How do you grip a surface crowded with positive charge? This site on Ribonuclease P protein component 4, from Candidatus Woesearchaeota, scatters long, flexible arginines and lysines among patches of hydrophobic side chains, and a binder has to accommodate both. Every structure and binding outcome here is a computer prediction, not a measurement.

The target: MLNKFKVRKEKLKKQARIDISNFMKLAKESFKDDKAKSNRCVRKARRLAMKHNIRLNSSIKKRFCKHCYSYLVPSENLRIRTREGKLVYYCLDCKKYMRFPIKKII

The starting helical minibinder: QSEKEEIAEILKEMGKNPEALARQMKENKEEGGSKESLIFLMLAGMASSSPEATIQTFRDAGYSDEEIEEILSMIENSEELQELIKLAQQ

Predicted complex (target, then binder):
Amino acid sequence: MLNKFKVRKEKLKKQARIDISNFMKLAKESFKDDKAKSNRCVRKARRLAMKHNIRLNSSIKKRFCKHCYSYLVPSENLRIRTREGKLVYYCLDCKKYMRFPIKKII
Amino acid sequence: QSEKEEIAEILKEMGKNPEALARQMKENKEEGGSKESLIFLMLAGMASSSPEATIQTFRDAGYSDEEIEEILSMIENSEELQELIKLAQQ
Repeated sequence: MLNKFKVRKEKLKKQARIDISNFMKLAKESFKDDKAKSNRCVRKARRLAMKHNIRLNSSIKKRFCKHCYSYLVPSENLRIRTREGKLVYYCLDCKKYMRFPIKKII
Repeated sequence: QSEKEEIAEILKEMGKNPEALARQMKENKEEGGSKESLIFLMLAGMASSSPEATIQTFRDAGYSDEEIEEILSMIENSEELQELIKLAQQ
């Protein structure tokens, strides 16, 4: 097995993680003034993750709606509640729920 | 531990927009929201403002003093919730 292909693949994956972070940052920055751009940045970050088989961490997954890919800002287009040991996200843009189990903290 | 830190960041971010948070408290009252949700919203308020200011915001949203006192007692009796507030205030 040629080590050069694994090294190059890993360098591309490392760059993709940086680009994903930057797209999520751009999505946040453009949310207020250009929501369509914000949502496009989320979709670009997701496409990069899929292309490079990068698993998005919990923090990034909670920053966008899995149904409509809107960038989510608490109390703007995102309603957050807790119920039955779950964090309940309600996206006001598409009116769909995401539920994340939490340990018994609340 | 990392889950608690993640929740603290959510509470902190919710507290950065106090007008939007006050609207959430009012909506929770209008929809008959659960005590779990009321605790969560009060934690978000305490992350960004004094307990006194948070209590007043809940009064303005239509919560009775009895409702508010019950939730405060639940928070005061929970070391986990108190730790969560401290993390969210950092």

Each design modifies the incumbent, the best binder so far. Changes are always to the binder, and the residues they contact belong to the target.

## Design 1: Asn28 and Glu80

Asn28 in helix 2 hydrogen-bonds to Arg81, and Glu80 in helix 6 grazes Ile105. Which way do Asn28 to Gln and Glu80 to Leu move binding?

Prediction: downward. Leu80 packs against Lys104 and Ile105, but Gln28 only brushes Arg81, and binder Gln24 loses its backbone hydrogen bond to that arginine. The polar losses may outweigh the packing.

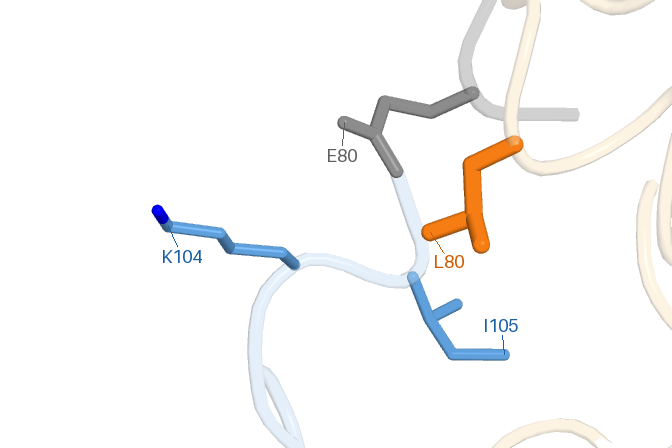
Glu80 to Leu beside Lys104 and Ile105, with the old side chain gray, the new one orange and target residues blue. Dashes in these pictures mark polar contacts in a single prediction; only those that persist from model to model count as bonds in the text.

## Design 2: Glu3 and Glu6

In helix 1, Glu3 rests on Ile102 and hydrogen-bonds to Lys103's backbone, while Glu6 bonds to Ser58 and salt-bridges Lys62. Would you keep Glu3 to Lys with Glu6 to Gln?

Prediction: drop them; binding suffers badly. No reliable bound arrangement emerges. Making this helix more positive beside target lysines is a plausible cause.

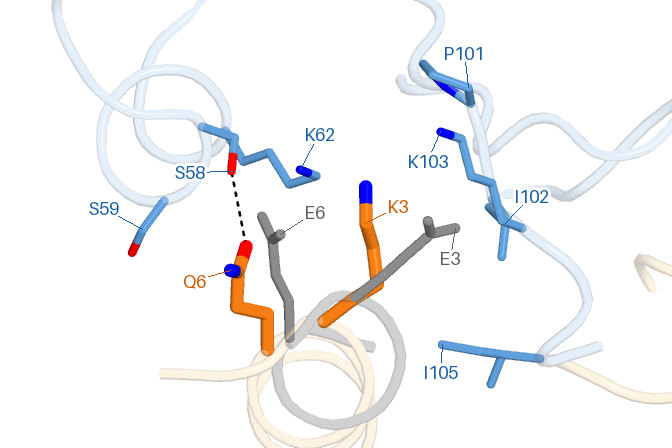
Glu3 to Lys and Glu6 to Gln near Ser58, Lys62, Ile102 and Lys103.

## Design 3: Gln24

Gln24 in helix 2 hydrogen-bonds to Arg81. Does Gln24 to Asp make the binder less effective?

Prediction: no, more effective, and this becomes the incumbent. Asp24 keeps the backbone hydrogen bond, packs against Arg81 and forms a salt bridge with it. A carboxylate probably suits the positive guanidinium better than a neutral amide does.

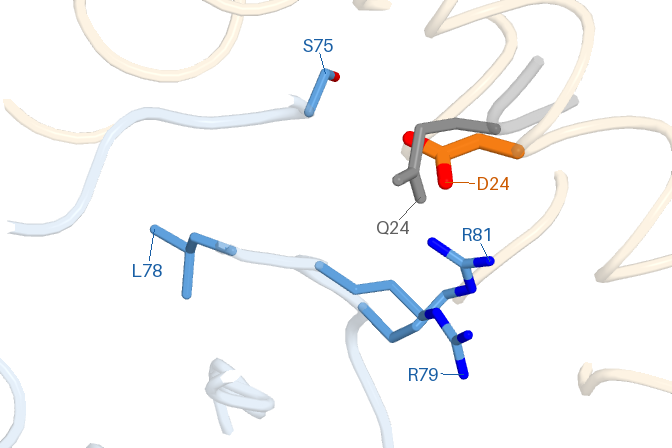
Gln24 to Asp near Ser75, Arg79 and Arg81.

## Design 4: Glu36 and Phe40

In helix 3, Glu36 lies along Thr82 to Glu84, making hydrogen bonds, and Phe40 nestles against Ile80, Thr82, Leu87 and Ile106. How would you rate Glu36 to Phe with Phe40 to Tyr?

Prediction: very harmful, most likely. The binder finds no convincing placement. Phenylalanine cannot make side-chain hydrogen bonds, and tyrosine brings a hydroxyl to a greasy patch; either could be responsible.

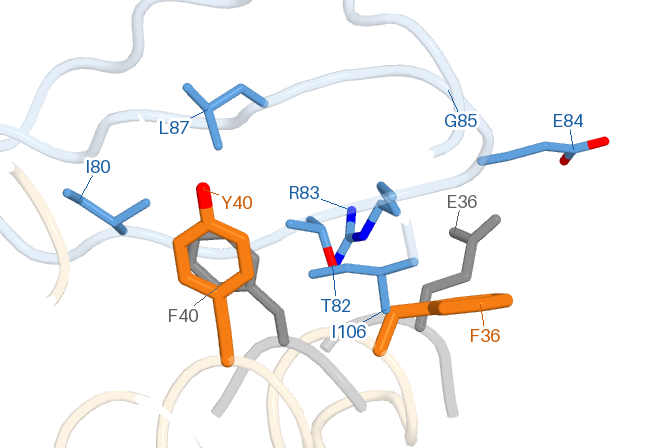
Glu36 to Phe and Phe40 to Tyr near Ile80, Thr82, Arg83 and Leu87.

## Design 5: Ala20 and Leu41

Ala20 in helix 2 sits against Ser75, and Leu41 in helix 3 skims Arg81. Where do Ala20 to Gly and Leu41 to Gln take binding?

Prediction: upward, giving a new incumbent. Both new residues make only glancing contact. Elsewhere, binder Glu13 trades target Arg63 for Lys28, Met14 regains packing on Pro74, and Asp24 loses its salt bridge. The binder may be settling differently, but neither change can be singled out.

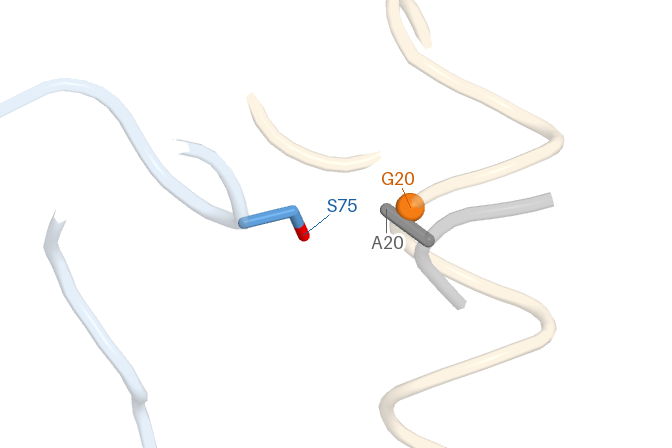
Ala20 to Gly beside Ser75.

## Design 6: Leu84

Leu84 in helix 6 leans on Ile105. Is Leu84 to Ile one to keep or drop?

Prediction: either way; binding hardly shifts, so the incumbent stays. Isoleucine packs against the same partner, suggesting that this spot tolerates either hydrophobic shape.

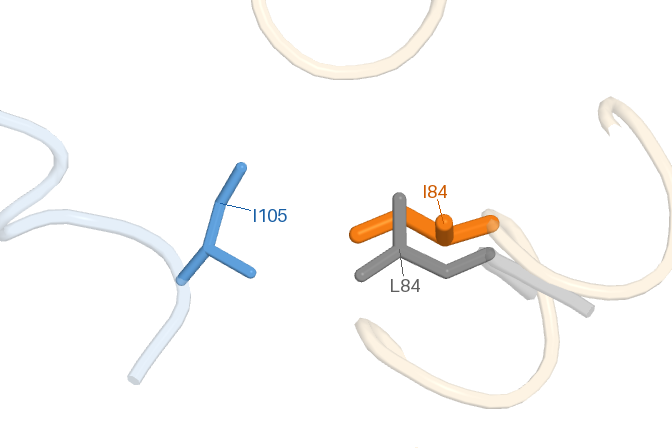
Leu84 to Ile beside Ile105.

## Design 7: Glu69 and Glu80

Glu69 in helix 5 has no lasting target contact, and Glu80 only brushes Lys104 and Ile105. Do Glu69 to Gln and Glu80 to Leu weaken the binder?

Prediction: no, they strengthen it, and both join the incumbent. Gln69 stays clear of the target, while Leu80 packs against Ile105 and Lys104. That hydrophobic contact is the visible explanation, though neither change is tested alone.

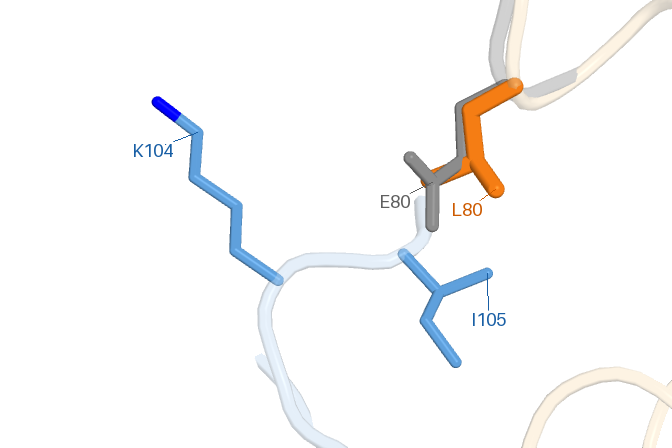
Glu80 to Leu against Lys104 and Ile105.

## Design 8: Asn28 and Ala61

Asn28 now just grazes Arg81, and Ala61 in helix 4 makes no steady contact. What rating do Asn28 to Gln and Ala61 to Ile earn?

Prediction: probably harmful. Gln28 hydrogen-bonds to Arg81, and Ile61 remains off the interface. Contacts around target Ser75 reshuffle, with Asp24 losing its hydrogen bond there, but no clear cause stands out.

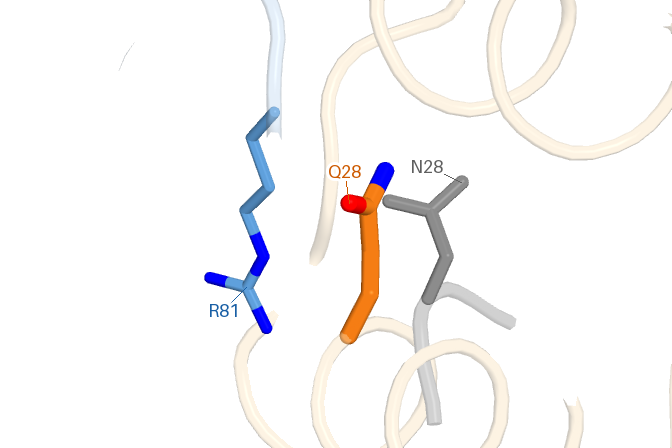
Asn28 to Gln beside Arg81.

## Design 9: Asn28

Starting from that same light touch on Arg81, which way does Asn28 to Gln alone move binding?

Prediction: downward. Gln28 bonds to and packs against Arg81, yet binder Glu6 and Met14 lose packing on Ser58 and Pro74. The longer side chain may nudge the binder out of position.

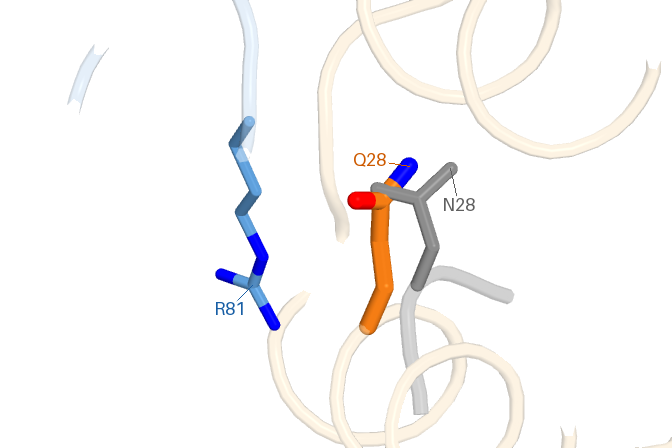
Asn28 to Gln, made alone, near Arg81.

## Design 10: Lys12 and Asn28

Lys12 in helix 1 has no stable partner, and Asn28 skims Arg81. Would you keep Lys12 to Arg with Asn28 to Gln?

Prediction: drop them; binding suffers. Arg12 finds no partner either, while Gln28 again engages Arg81. The contacts don't explain the decline, though it matches glutamine's result alone.

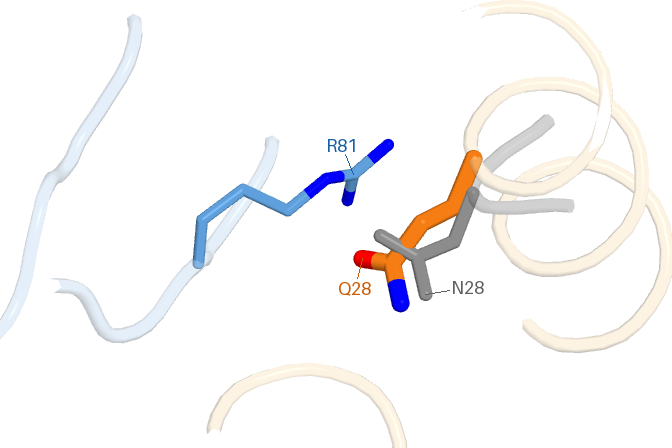
Asn28 to Gln next to Arg81.

## Design 11: Glu13 and Glu31

Glu13 in helix 1 salt-bridges target Lys28, and Glu31 in helix 2 salt-bridges Arg81. Do Glu13 to Thr and Glu31 to Gln make the binder less effective?

Prediction: yes, far less. Thr13 packs on Pro74, and Gln31 hydrogen-bonds to Arg79 and Arg81. These neutral contacts seem poor substitutes for charge pairing.

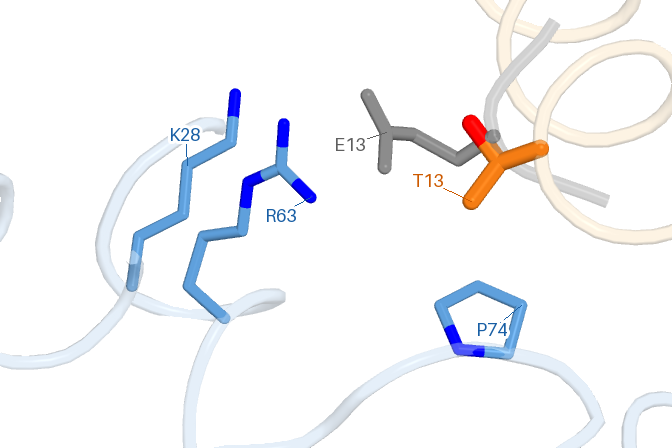
Glu13 to Thr near Lys28, Arg63 and Pro74.

## Design 12: Asn28 and Glu36

Asn28 grazes Arg81, while Glu36 packs on Thr82 and Arg83 and hydrogen-bonds to the backbone of Arg83 and Glu84. How do Asn28 to Gln and Glu36 to Asn rate?

Prediction: severely harmful, most likely. Gln28 engages Arg81. Asn36 keeps a backbone hydrogen bond to Thr82 and touches Ile106, but loses Arg83 and Glu84, perhaps compounding glutamine's cost.

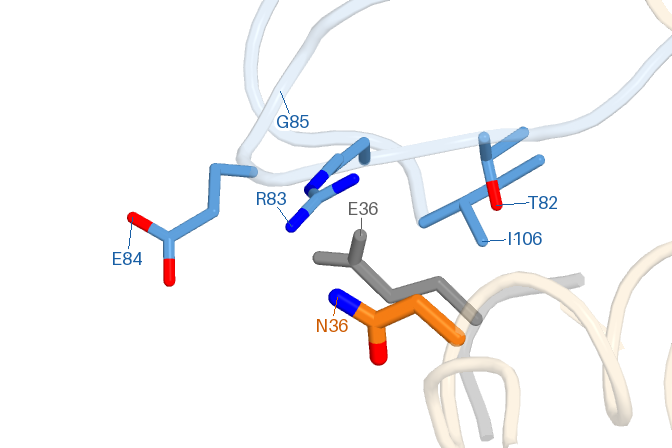
Glu36 to Asn near Thr82, Arg83, Glu84 and Ile106.

## Design 13: Asn28 and Ser37

Asn28 brushes Arg81, and Ser37 in helix 3 packs on it while hydrogen-bonding to Thr82. In what direction do Asn28 to Asp and Ser37 to Asp move binding?

Prediction: downward. Both aspartates salt-bridge Arg81, and Asp37 also reaches Arg83, but the Thr82 bonds vanish. With Glu27 and Glu31 already nearby on the binder, extra acid may not repay that loss.

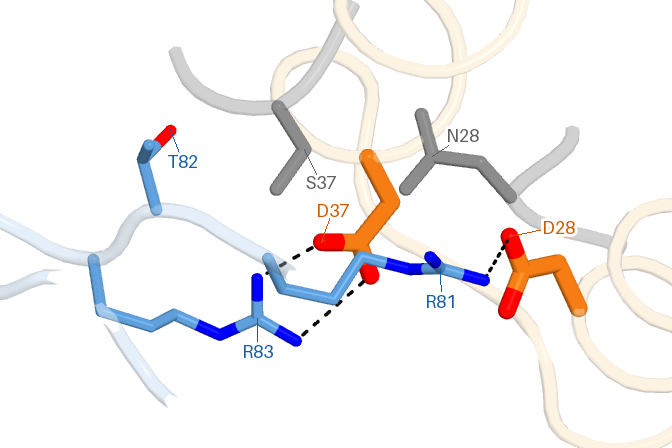
Asn28 to Asp and Ser37 to Asp near Arg81, Thr82 and Arg83.

## Design 14: Ile39

Ile39 in helix 3 makes only faint contact with Ile106. Would you keep Ile39 to Ala?

Prediction: drop it; binding suffers greatly. Ala39 has no steady target contact. So small a loss hardly explains the result; isoleucine's bulk may help hold helix 3 in place.

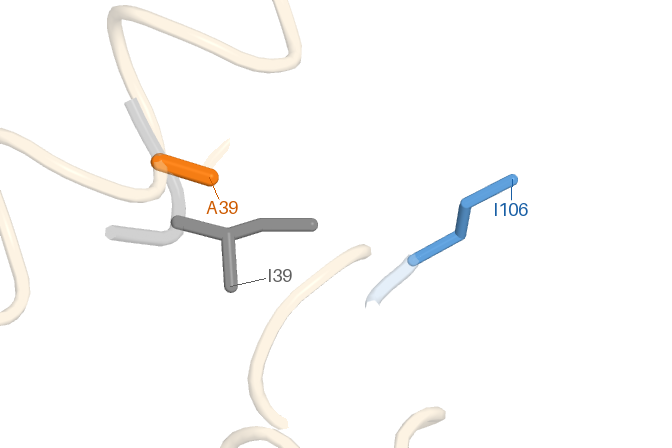
Ile39 to Ala near Ile106.

## Design 15: Glu36

Glu36 stretches along Thr82, Arg83 and Glu84. Does Glu36 to Asn by itself weaken the binder?

Prediction: yes, though less than when paired with Gln28. Asn36 holds on to Thr82 alone. It probably lacks the reach and charge to engage the backbone farther along.

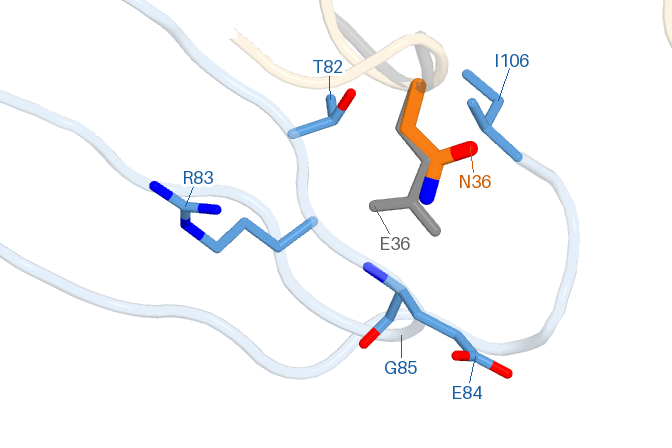
Glu36 to Asn, made alone, near Thr82, Arg83 and Glu84.

## Design 16: Leu21

Leu21 in helix 2 lightly touches Ser75. How would you rate Leu21 to Met?

Prediction: likely harmful. Met21 is just as peripheral. Binder Asn17 gains contact with Ser75 and Glu6 loses packing on Ser58, which leaves the cause unclear.

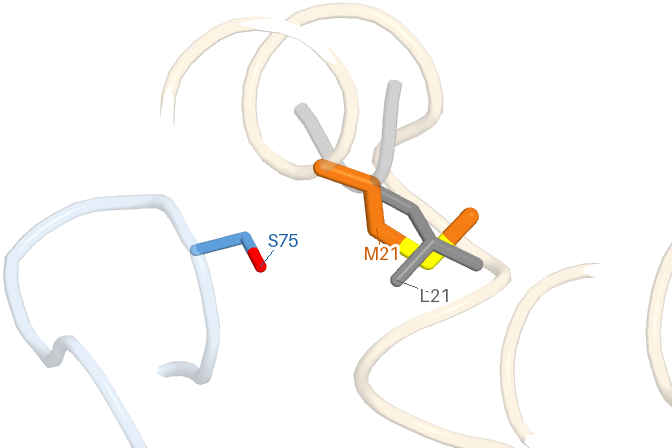
Leu21 to Met beside Ser75.

## What the target wants

The best binder is design 7, carrying Ala20 to Gly, Gln24 to Asp, Leu41 to Gln, Glu69 to Gln and Glu80 to Leu. It is predicted to bind far better than the start, with a confidently modelled interface.

Its sequence: QSEKEEIAEILKEMGKNPEGLARDMKENKEEGGSKESLIFQMLAGMASSSPEATIQTFRDAGYSDEEIQEILSMIENSELLQELIKLAQQ

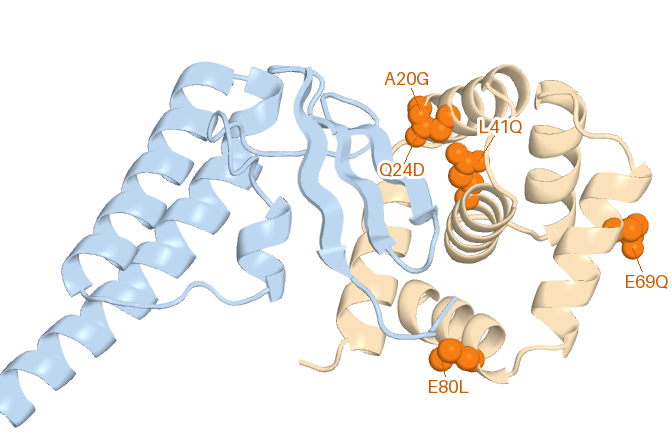
The final complex, with the target pale blue, the binder pale orange and side chains that differ from the start as orange spheres.

The predictions favor well-placed acids: Glu6 facing target Lys62, Glu13 facing Lys28, and Glu27 and Glu31 facing Arg81. Aspartate beats glutamine at binder position 24, although it ends up bonded to Ser75. Glu3, Glu36 and Ser37 supply hydrogen bonds to the target's backbone, with glutamate preferred over the shorter asparagine at 36.

Hydrophobic side chains complete the modelled grip: Met14 on target Pro74 and Ile80, Phe40 on Ile80 and Leu87, and Ile7, Leu80 and either leucine or isoleucine at 84 on Ile105.

The predictions argue against stripping acids from the interface, shrinking Ile39, putting glutamine at 28 or methionine at 21, and trading the hydrogen bonds to Thr82 for extra salt bridges.